The starting design was an 86-residue helical minibinder, modelled against a HEAT repeat domain-containing protein from Archaea. It sat mainly on one loop of the target, which it held with its first and fourth helices and the loops beside them. No affinity was measured: every structure and outcome described here is a computational prediction.

Target sequence: MSKKDFIPDPKKNPYRIRNSPQSPNNPGNPEFIDFNTQRVCPSCGGIIKISHNFCKYCGVDLSLIEAIGTADEISKQIAITAVTDTDAEVRKEAVDTIGNFGDTKALGVLTYVLLHDPDPEVRKEAADELGDLHHPYSLDALAKALKDKSPEVRKEAIEGLKKIKKKVKDKKMEKGKASERGKVGDKEEEDKEKKEKKEKEKKEKDKEEKDKEKDDLEDKNEEEYLL

Starting binder sequence: NEEELTDDDIDELMDMAFYGHREGPTDEEKEEIARQLNLTLEQYEQIKRVVDGLIASGQLRIPRSREDLRRARRVLRQLVREIRQQ

Co-folded model of the target and the binder:
Amino acid sequence: MSKKDFIPDPKKNPYRIRNSPQSPNNPGNPEFIDFNTQRVCPSCGGIIKISHNFCKYCGVDLSLIEAIGTADEISKQIAITAVTDTDAEVRKEAVDTIGNFGDTKALGVLTYVLLHDPDPEVRKEAADELGDLHHPYSLDALAKALKDKSPEVRKEAIEGLKKIKKKVKDKKMEKGKASERGKVGDKEEEDKEKKEKKEKEKKEKDKEEKDKEKDDLEDKNEEEYLL
Amino acid sequence: NEEELTDDDIDELMDMAFYGHREGPTDEEKEEIARQLNLTLEQYEQIKRVVDGLIASGQLRIPRSREDLRRARRVLRQLVREIRQQ
Repeated sequence: MSKKDFIPDPKKNPYRIRNSPQSPNNPGNPEFIDFNTQRVCPSCGGIIKISHNFCKYCGVDLSLIEAIGTADEISKQIAITAVTDTDAEVRKEAVDTIGNFGDTKALGVLTYVLLHDPDPEVRKEAADELGDLHHPYSLDALAKALKDKSPEVRKEAIEGLKKIKKKVKDKKMEKGKASERGKVGDKEEEDKEKKEKKEKEKKEKDKEEKDKEKDDLEDKNEEEYLL
Repeated sequence: NEEELTDDDIDELMDMAFYGHREGPTDEEKEEIARQLNLTLEQYEQIKRVVDGLIASGQLRIPRSREDLRRARRVLRQLVREIRQQ
């Protein structure tokens, strides 16, 4: 794909996603996406109706996965930038910002960027952000990225897969038995401890109840997906 | 007949039958999907009961793969046809 395919048509929908119109390997990737009515499946990257609770391409249950179209207008514009801006550094910054949303609204856009962005640094950033969100629906997208042309994207996909699988394994251990296993990846463990400290401080203030309820529901959905 | 049942029609039924809201669909939502499929509300409920029974007996699972989707679509399409002929 060339950069010319990302130049938006000023008379068209600002949510337009430009792709090579001649690619036979991209049948489910329309020329436009309208985030007000459509979303990207975080597992397979397919474009589906925002109103559906499942992906018609891969079957995953999306009832607890929020669509970027439900976000505020500023967040939607950042997501559009991540997909459509002609400058890779701008797309990379938008991807980083979307990953910092910290909720399920980011998953679909990050998956699309990982699978389709022409710039390997932008794809690498998407893989990093997906890994940091720890959602098991990203496993299939990250696994596809193991065949990426860029060795840096492949390395980041491996790290993301490890982060997500570790979290799933730790949750299973907590449910059935006390977890006594050592971790893998010292660098990632250090980053995890830093994030846990920040969440602890915020937790003591006032958000613990909402996060706990949402996490419980998402954990049930994630466990079903992995079984 | 079969030409009246698009994949989009069956996918809407699949959404309501397998994946609907966690508290269950409202009466208005049920009426809308029944209308879209040229079914009465009673016929929609009959389809739902059959699907629930197939899931409970293990003959059908909630779709999680492309193969599961194909099977679910085939089952739902057949059920709609059979029930319309009643």

Target Phe54 lay at the centre of the interface, surrounded by binder Asp11, Met14, Asp15, Tyr19 and Leu69. At the edges, binder Glu12 and Arg22 formed salt bridges with target Lys49 and Asp61, respectively. Binder Arg64, Arg66 and Arg73 hydrogen-bonded to the target backbone at Glu224, Tyr57 and Lys56, in that order. Below, residues belong to the binder unless assigned to the target.

## Round 1: positions 18, 36 and 53

Phe18→Met, Gln36→Asn and Gly53→Glu together outperformed the starting design in silico, and the variant became the current lead. None of these helical positions held a steady target contact before or after. Elsewhere, Asp15 gained a hydrogen bond to target Asn53, and the backbones of Arg64 and Arg66 paired with those of target Gly59 and Cys58, while Leu69 lost its packing against target Tyr57 and Cys58. The benefit was probably indirect and could not be assigned to one substitution.

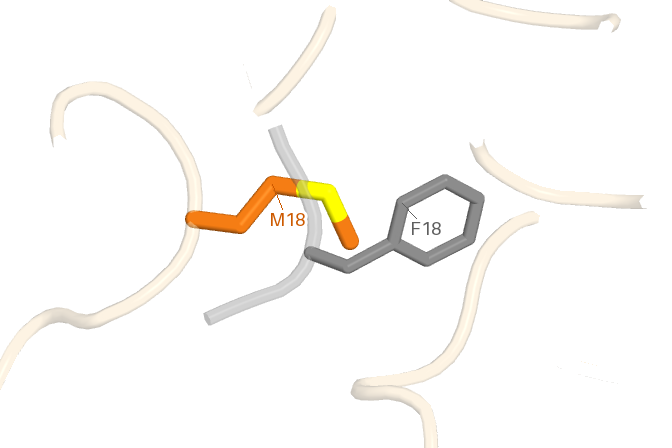
Phe18→Met, with the old side chain gray and the new one orange; target residues, blue in close-ups, are too distant to appear here. Each close-up shows one of several predicted models, with close polar atoms joined by dashes; the description keeps to bonds found in a majority of the models.

## Round 2: positions 19 and 73

A variant carrying Tyr19→Ser and Arg73→Asn underperformed the current lead by a wide margin in silico. Tyr19, in a loop, had rested against target Asn53, Phe54 and Asp61, while Arg73 had reached from helix 4 to the backbone of target Lys56. The variant could not be placed reliably, perhaps because both replacements were too short to span those distances.

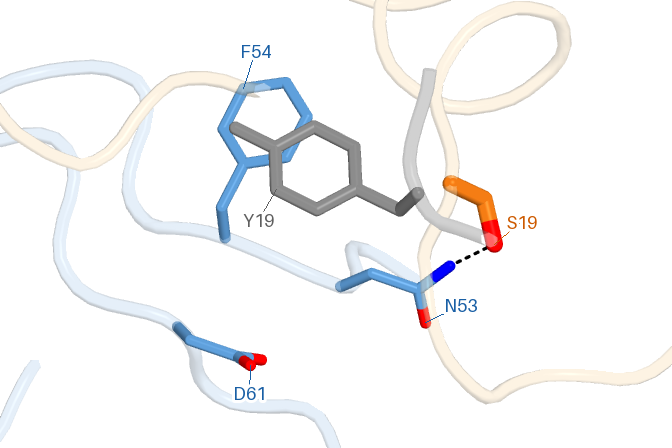
Tyr19→Ser beside target Asn53, Phe54 and Asp61.

## Round 3: positions 11, 62 and 64

With Asp11→Phe, Ile62→Phe and Arg64→Ile, the design underperformed in silico. Asp11 had packed against target Phe54, Ile62 had grazed target Asp61, and Arg64 had bonded to the backbones of target Gly59 and Glu224. No dependable binding mode emerged. Exchanging charged groups for hydrophobic bulk may have suited these sites poorly, although the effects were not separated.

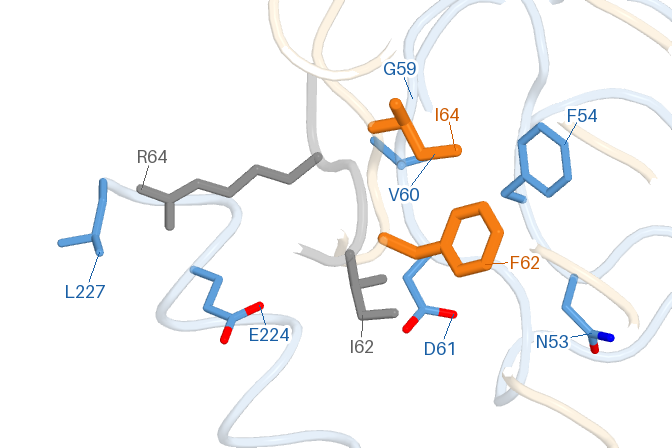
Arg64→Ile and Ile62→Phe, overlaid on the earlier pose near target Gly59, Asp61 and Glu224.

## Round 4: position 14

Met14→Ala alone underperformed heavily in silico. The methionine had extended from helix 1 onto target Phe54, and without it the binder's placement became uncertain. A flexible, sulfur-containing side chain fits well against an aromatic ring, and alanine's methyl group probably covered too little of it.

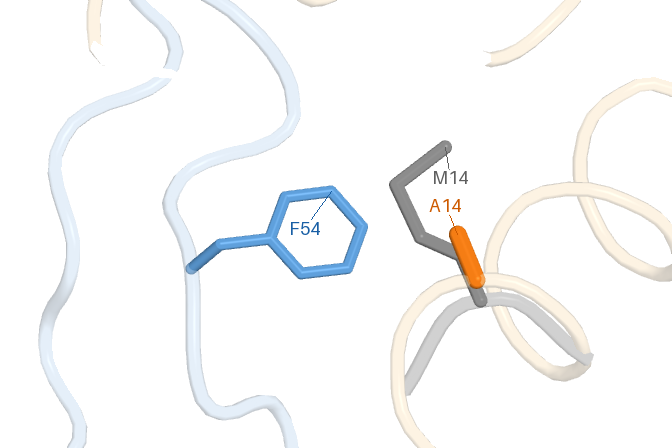
Met14→Ala next to target Phe54.

## Round 5: position 73

In silico, Arg73→Leu greatly underperformed the current lead. Arginine had donated a hydrogen bond to the backbone of target Lys56, which a leucine side chain cannot do. The prediction gave no trustworthy complex, suggesting that this polar contact helped to anchor helix 4.

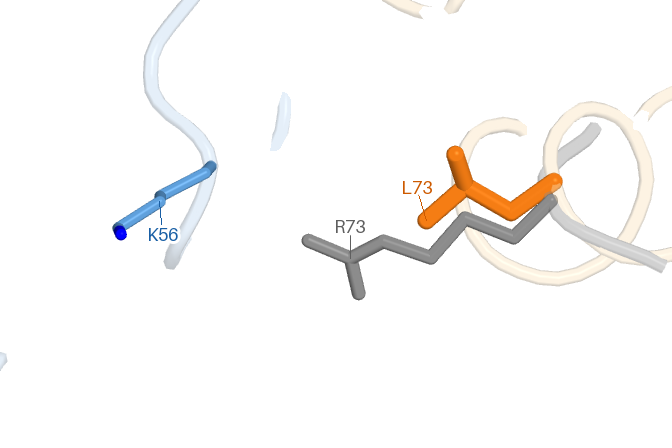
Arg73→Leu, superimposed on the earlier pose with target Lys56.

## Round 6: position 11

The single substitution Asp11→Gln also underperformed sharply in silico. Asp11 had lain against target Phe54, whereas the variant's position was unresolved. Glutamine is longer and uncharged, so it may have fitted less well or given up an attraction to nearby target Lys56. The packing contact alone did not explain so large a loss.

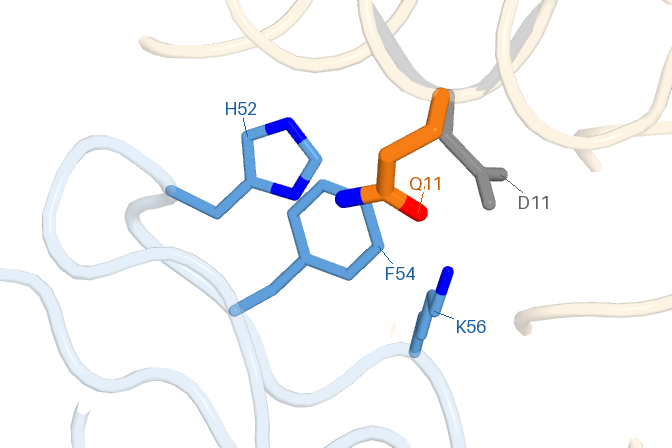
Asp11→Gln on the earlier pose, with target His52, Phe54 and Lys56.

## Round 7: positions 14, 19 and 69

Combining Met14→Phe, Tyr19→Glu and Leu69→Ser gave a design that severely underperformed in silico. All three original residues had touched target Phe54, and Leu69 had also met target Lys56 and Gly59. No clear arrangement was predicted afterwards. A rigid ring, a charge and a small polar group plausibly disrupted the largely nonpolar enclosure around target Phe54.

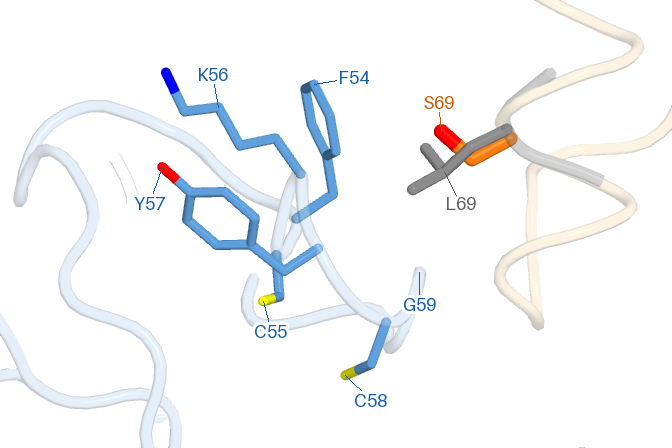
Leu69→Ser, overlaid on the earlier pose along target Phe54 to Gly59.

## Round 8: position 73

Arg73→Glu underperformed in silico, falling far behind the current lead. Glutamate cannot replace arginine as a donor to the backbone carbonyl of target Lys56, and the complex was no longer modelled with confidence. Since uncharged leucine had also fared badly, the missing arginine seemed a likelier cause than the added negative charge alone.

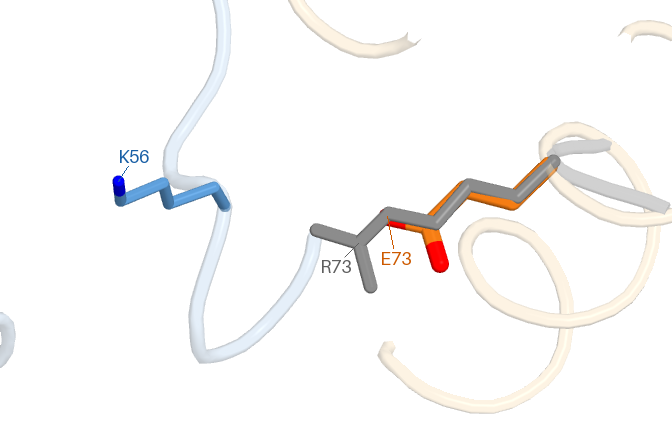
Arg73→Glu on the earlier pose, beside target Lys56.

## Round 9: positions 22, 66 and 73

Together, Arg22→Val, Arg66→Met and Arg73→Leu underperformed drastically in silico. Arg22 had no persistent target contact in the current lead, but the side chains of Arg66 and Arg73 had bonded to the target backbone at Tyr57 and Lys56. Nonpolar replacements could not supply such bonds, and the variant had no well-defined placement. Arg73→Leu had already caused a large loss alone, so the cost of the others remained unknown.

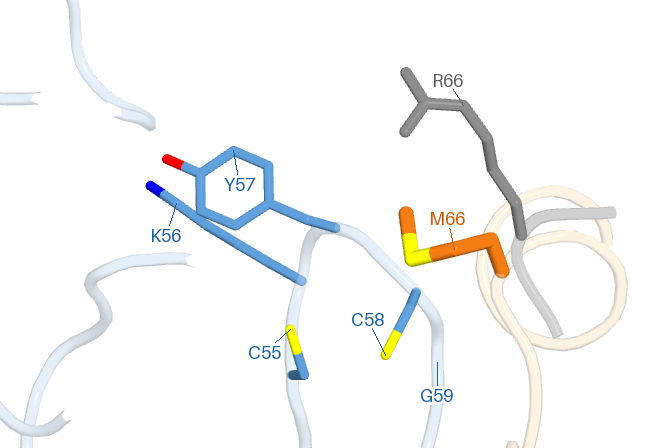
Arg66→Met, superimposed on the earlier pose near target Cys55 to Gly59.

## Round 10: positions 15 and 62

The pair Asp15→Asn and Ile62→Val outperformed the current lead in silico, and both were carried forward. In helix 1, Asp15 had packed against target His52 and bonded to both the backbone and side chain of target Asn53. Asn15 gave up the side-chain bond, kept the rest, and added a bond to the backbone of target Ser51 and packing against target Phe54. Val62 lost isoleucine's marginal contact with target Asp61.

Unlike a carboxylate, an amide can donate as well as accept hydrogen bonds, which may have suited the exposed backbone of the target loop. Neither substitution was tested alone, however.

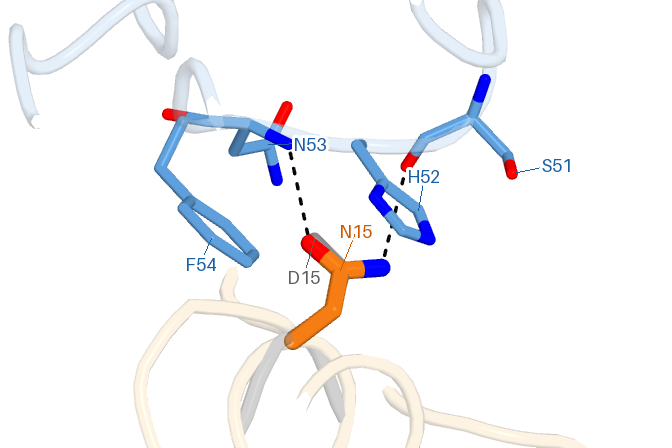
Asp15→Asn among target Ser51, His52, Asn53 and Phe54, with the old binder laid onto the new pose.

## Round 11: positions 56, 69 and 73

A design with Ala56→Thr, Leu69→Tyr and Arg73→Glu greatly underperformed the new lead in silico. Ala56, in helix 3, had made no steady contact, whereas Leu69 had nestled against target Phe54 and Lys56 to Gly59. The binding mode became uncertain. Tyrosine may have crowded that site, but removing the Arg73 bond to target Lys56 could have been enough, as round 8 suggested.

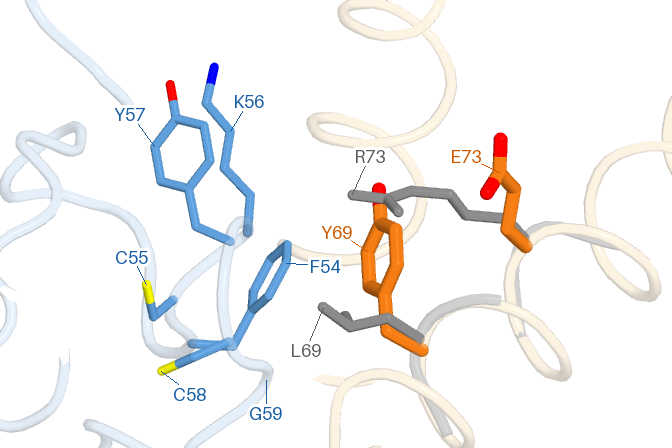
Leu69→Tyr and Arg73→Glu on the earlier pose, with target Phe54 to Gly59.

## Round 12: positions 19 and 64

Tyr19→His with Arg64→Ala underperformed by a large margin in silico. In the current lead, Tyr19 had leaned on target Phe54, while Arg64 had made a salt bridge with target Glu224 and a backbone bond with target Gly59. The variant could not be positioned convincingly. A smaller, more polar ring and the missing positive charge may both have contributed.

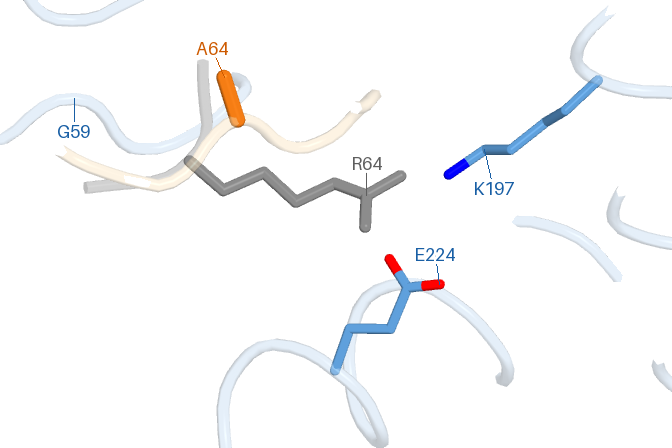
Arg64→Ala, overlaid on the earlier pose with target Gly59, Lys197 and Glu224.

## Round 13: positions 15, 19 and 65

After Asn15→Trp, Tyr19→Val and Ser65→Lys, the binder underperformed severely in silico. Asn15 had bonded to the target backbone at Ser51 and Asn53, Tyr19 had contacted target Phe54, and Ser65 had only brushed target Cys58 and Gly59. No reliable complex was obtained. Tryptophan was probably a poor stand-in for the compact amide, and valine lacked tyrosine's reach.

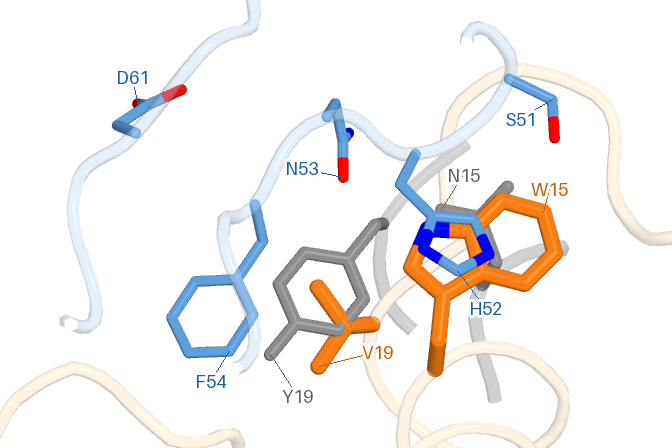
Asn15→Trp and Tyr19→Val near target Ser51 to Phe54 and Asp61.

## Round 14: position 16

Met16→Gly outperformed the current lead by a wide margin in silico and was retained. Neither residue held a steady target contact from this site in helix 1, but neighbouring positions gained hydrogen bonds: Asn15 and Arg22 to target Asn53, and His21 to target Ser63. Glycine usually destabilises a helix, yet here its small size or flexibility may have let the following loop settle against the target.

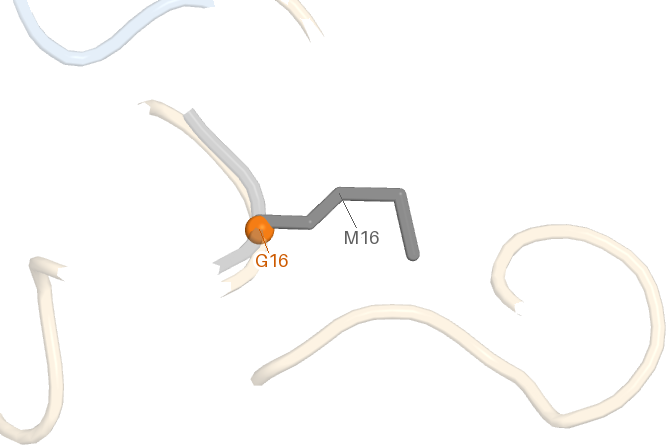
Met16→Gly, with no target residue near enough to be drawn.

## Round 15: positions 14 and 65

In silico, Met14→Ala combined with Ser65→Asn heavily underperformed the new lead. Ala14 still touched target Phe54, and Asn65 kept the backbone bond to target Gly59. However, Asp11 moved from target Phe54 to target Lys56, and Asn15 traded its bonds to the target's Ser51 backbone and Asn53 side chain for one to target His52. Glu12 gained packing against target Lys49. Taken with round 4, this suggested that methionine's bulk helped to seat helix 1, although Asn65 may have shared the blame.

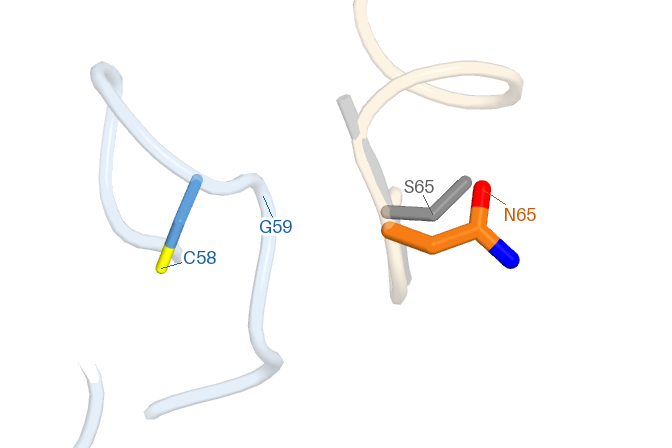
Ser65→Asn beside target Cys58 and Gly59.

## Round 16: positions 11, 15 and 63

The combination of Asp11→Arg, Asn15→Ser and Pro63→Asn underperformed drastically in silico. Each original residue had packed against target Phe54, and Asn15 had also bonded to target Ser51 and Asn53. The variant's placement was left in doubt. Arginine may have been repelled by target Lys56, serine may have been too short, and losing proline may have loosened the binder's loop.

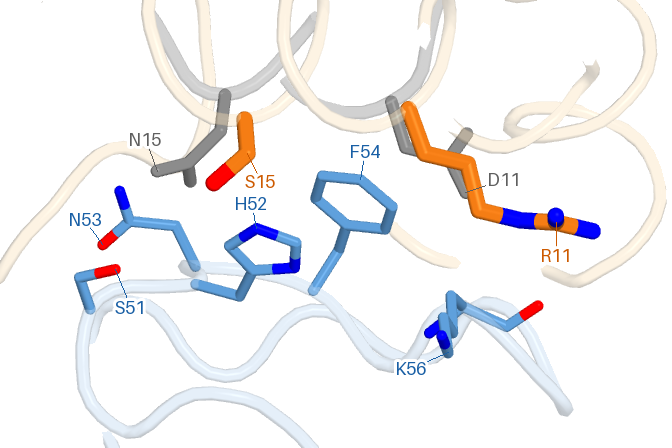
Asn15→Ser and Asp11→Arg on the earlier pose, with target Ser51 to Phe54 and Lys56.

## Round 17: positions 65 and 73

Ser65→Trp and Arg73→Asp together underperformed the current lead greatly in silico. Trp65 preserved the backbone bond to target Gly59 and added packing against target Glu224, but Asp73 lost the bond to target Lys56. The binder shifted: Asp11 left target Phe54 for a salt bridge with target Lys56, Met18 came onto target Phe54, and Asn15 lost its bonds to the target's Ser51 backbone and Asn53 side chain. The new contacts apparently did not compensate, and earlier rounds pointed to the loss of Arg73 as the likelier cause.

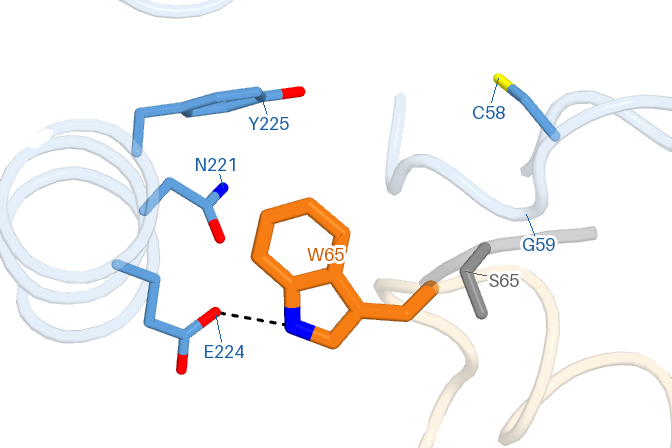
Ser65→Trp with target Cys58, Gly59, Asn221, Glu224 and Tyr225.

## The resulting design and the target's preferences

The best design was that of round 14, which carried Asp15→Asn, Met16→Gly, Phe18→Met, Gln36→Asn, Gly53→Glu and Ile62→Val. It far outperformed the starting design in silico, and its interface was predicted with confidence.

Final binder sequence: NEEELTDDDIDELMNGAMYGHREGPTDEEKEEIARNLNLTLEQYEQIKRVVDELIASGQLRVPRSREDLRRARRVLRQLVREIRQQ

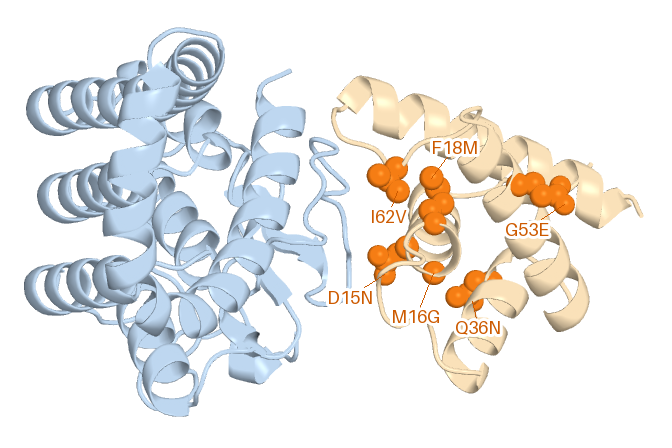
The whole final complex, with the target pale blue, the binder pale orange and side chains that differ from the start as orange spheres.

The predictions favored a binder that enclosed target Phe54 and hydrogen-bonded to the backbone around it. The enclosure comprised a short acidic residue at 11, a long, flexible hydrophobic one at 14, a compact amide at 15, tyrosine at 19, proline at 63 and leucine at 69. Single substitutions supported Asp11 and Met14 directly, whereas evidence for the others came from combinations.

Among the polar contacts, the clearest preference was for arginine at 73, a long donor reaching the backbone of target Lys56. Asn15 engaged target Ser51 and Asn53, and the backbone of residues 64 to 66 paired with target Cys58 and Gly59. At the rim, Asp8 and Glu12 formed salt bridges with target Lys56 and Lys49, though neither was varied. Glycine was favored over methionine at 16, where it accompanied new bonds from His21 and Arg22.

The predictions argued against replacing Arg73 with a nonpolar or acidic residue, trimming Met14 to alanine, or exchanging Asp11 even for glutamine. Every combination that altered Tyr19, Arg64 or Leu69 also fell behind. They favored keeping these residues intact and making conservative or neighbouring changes that improved the modelled hydrogen bonding to the target loop.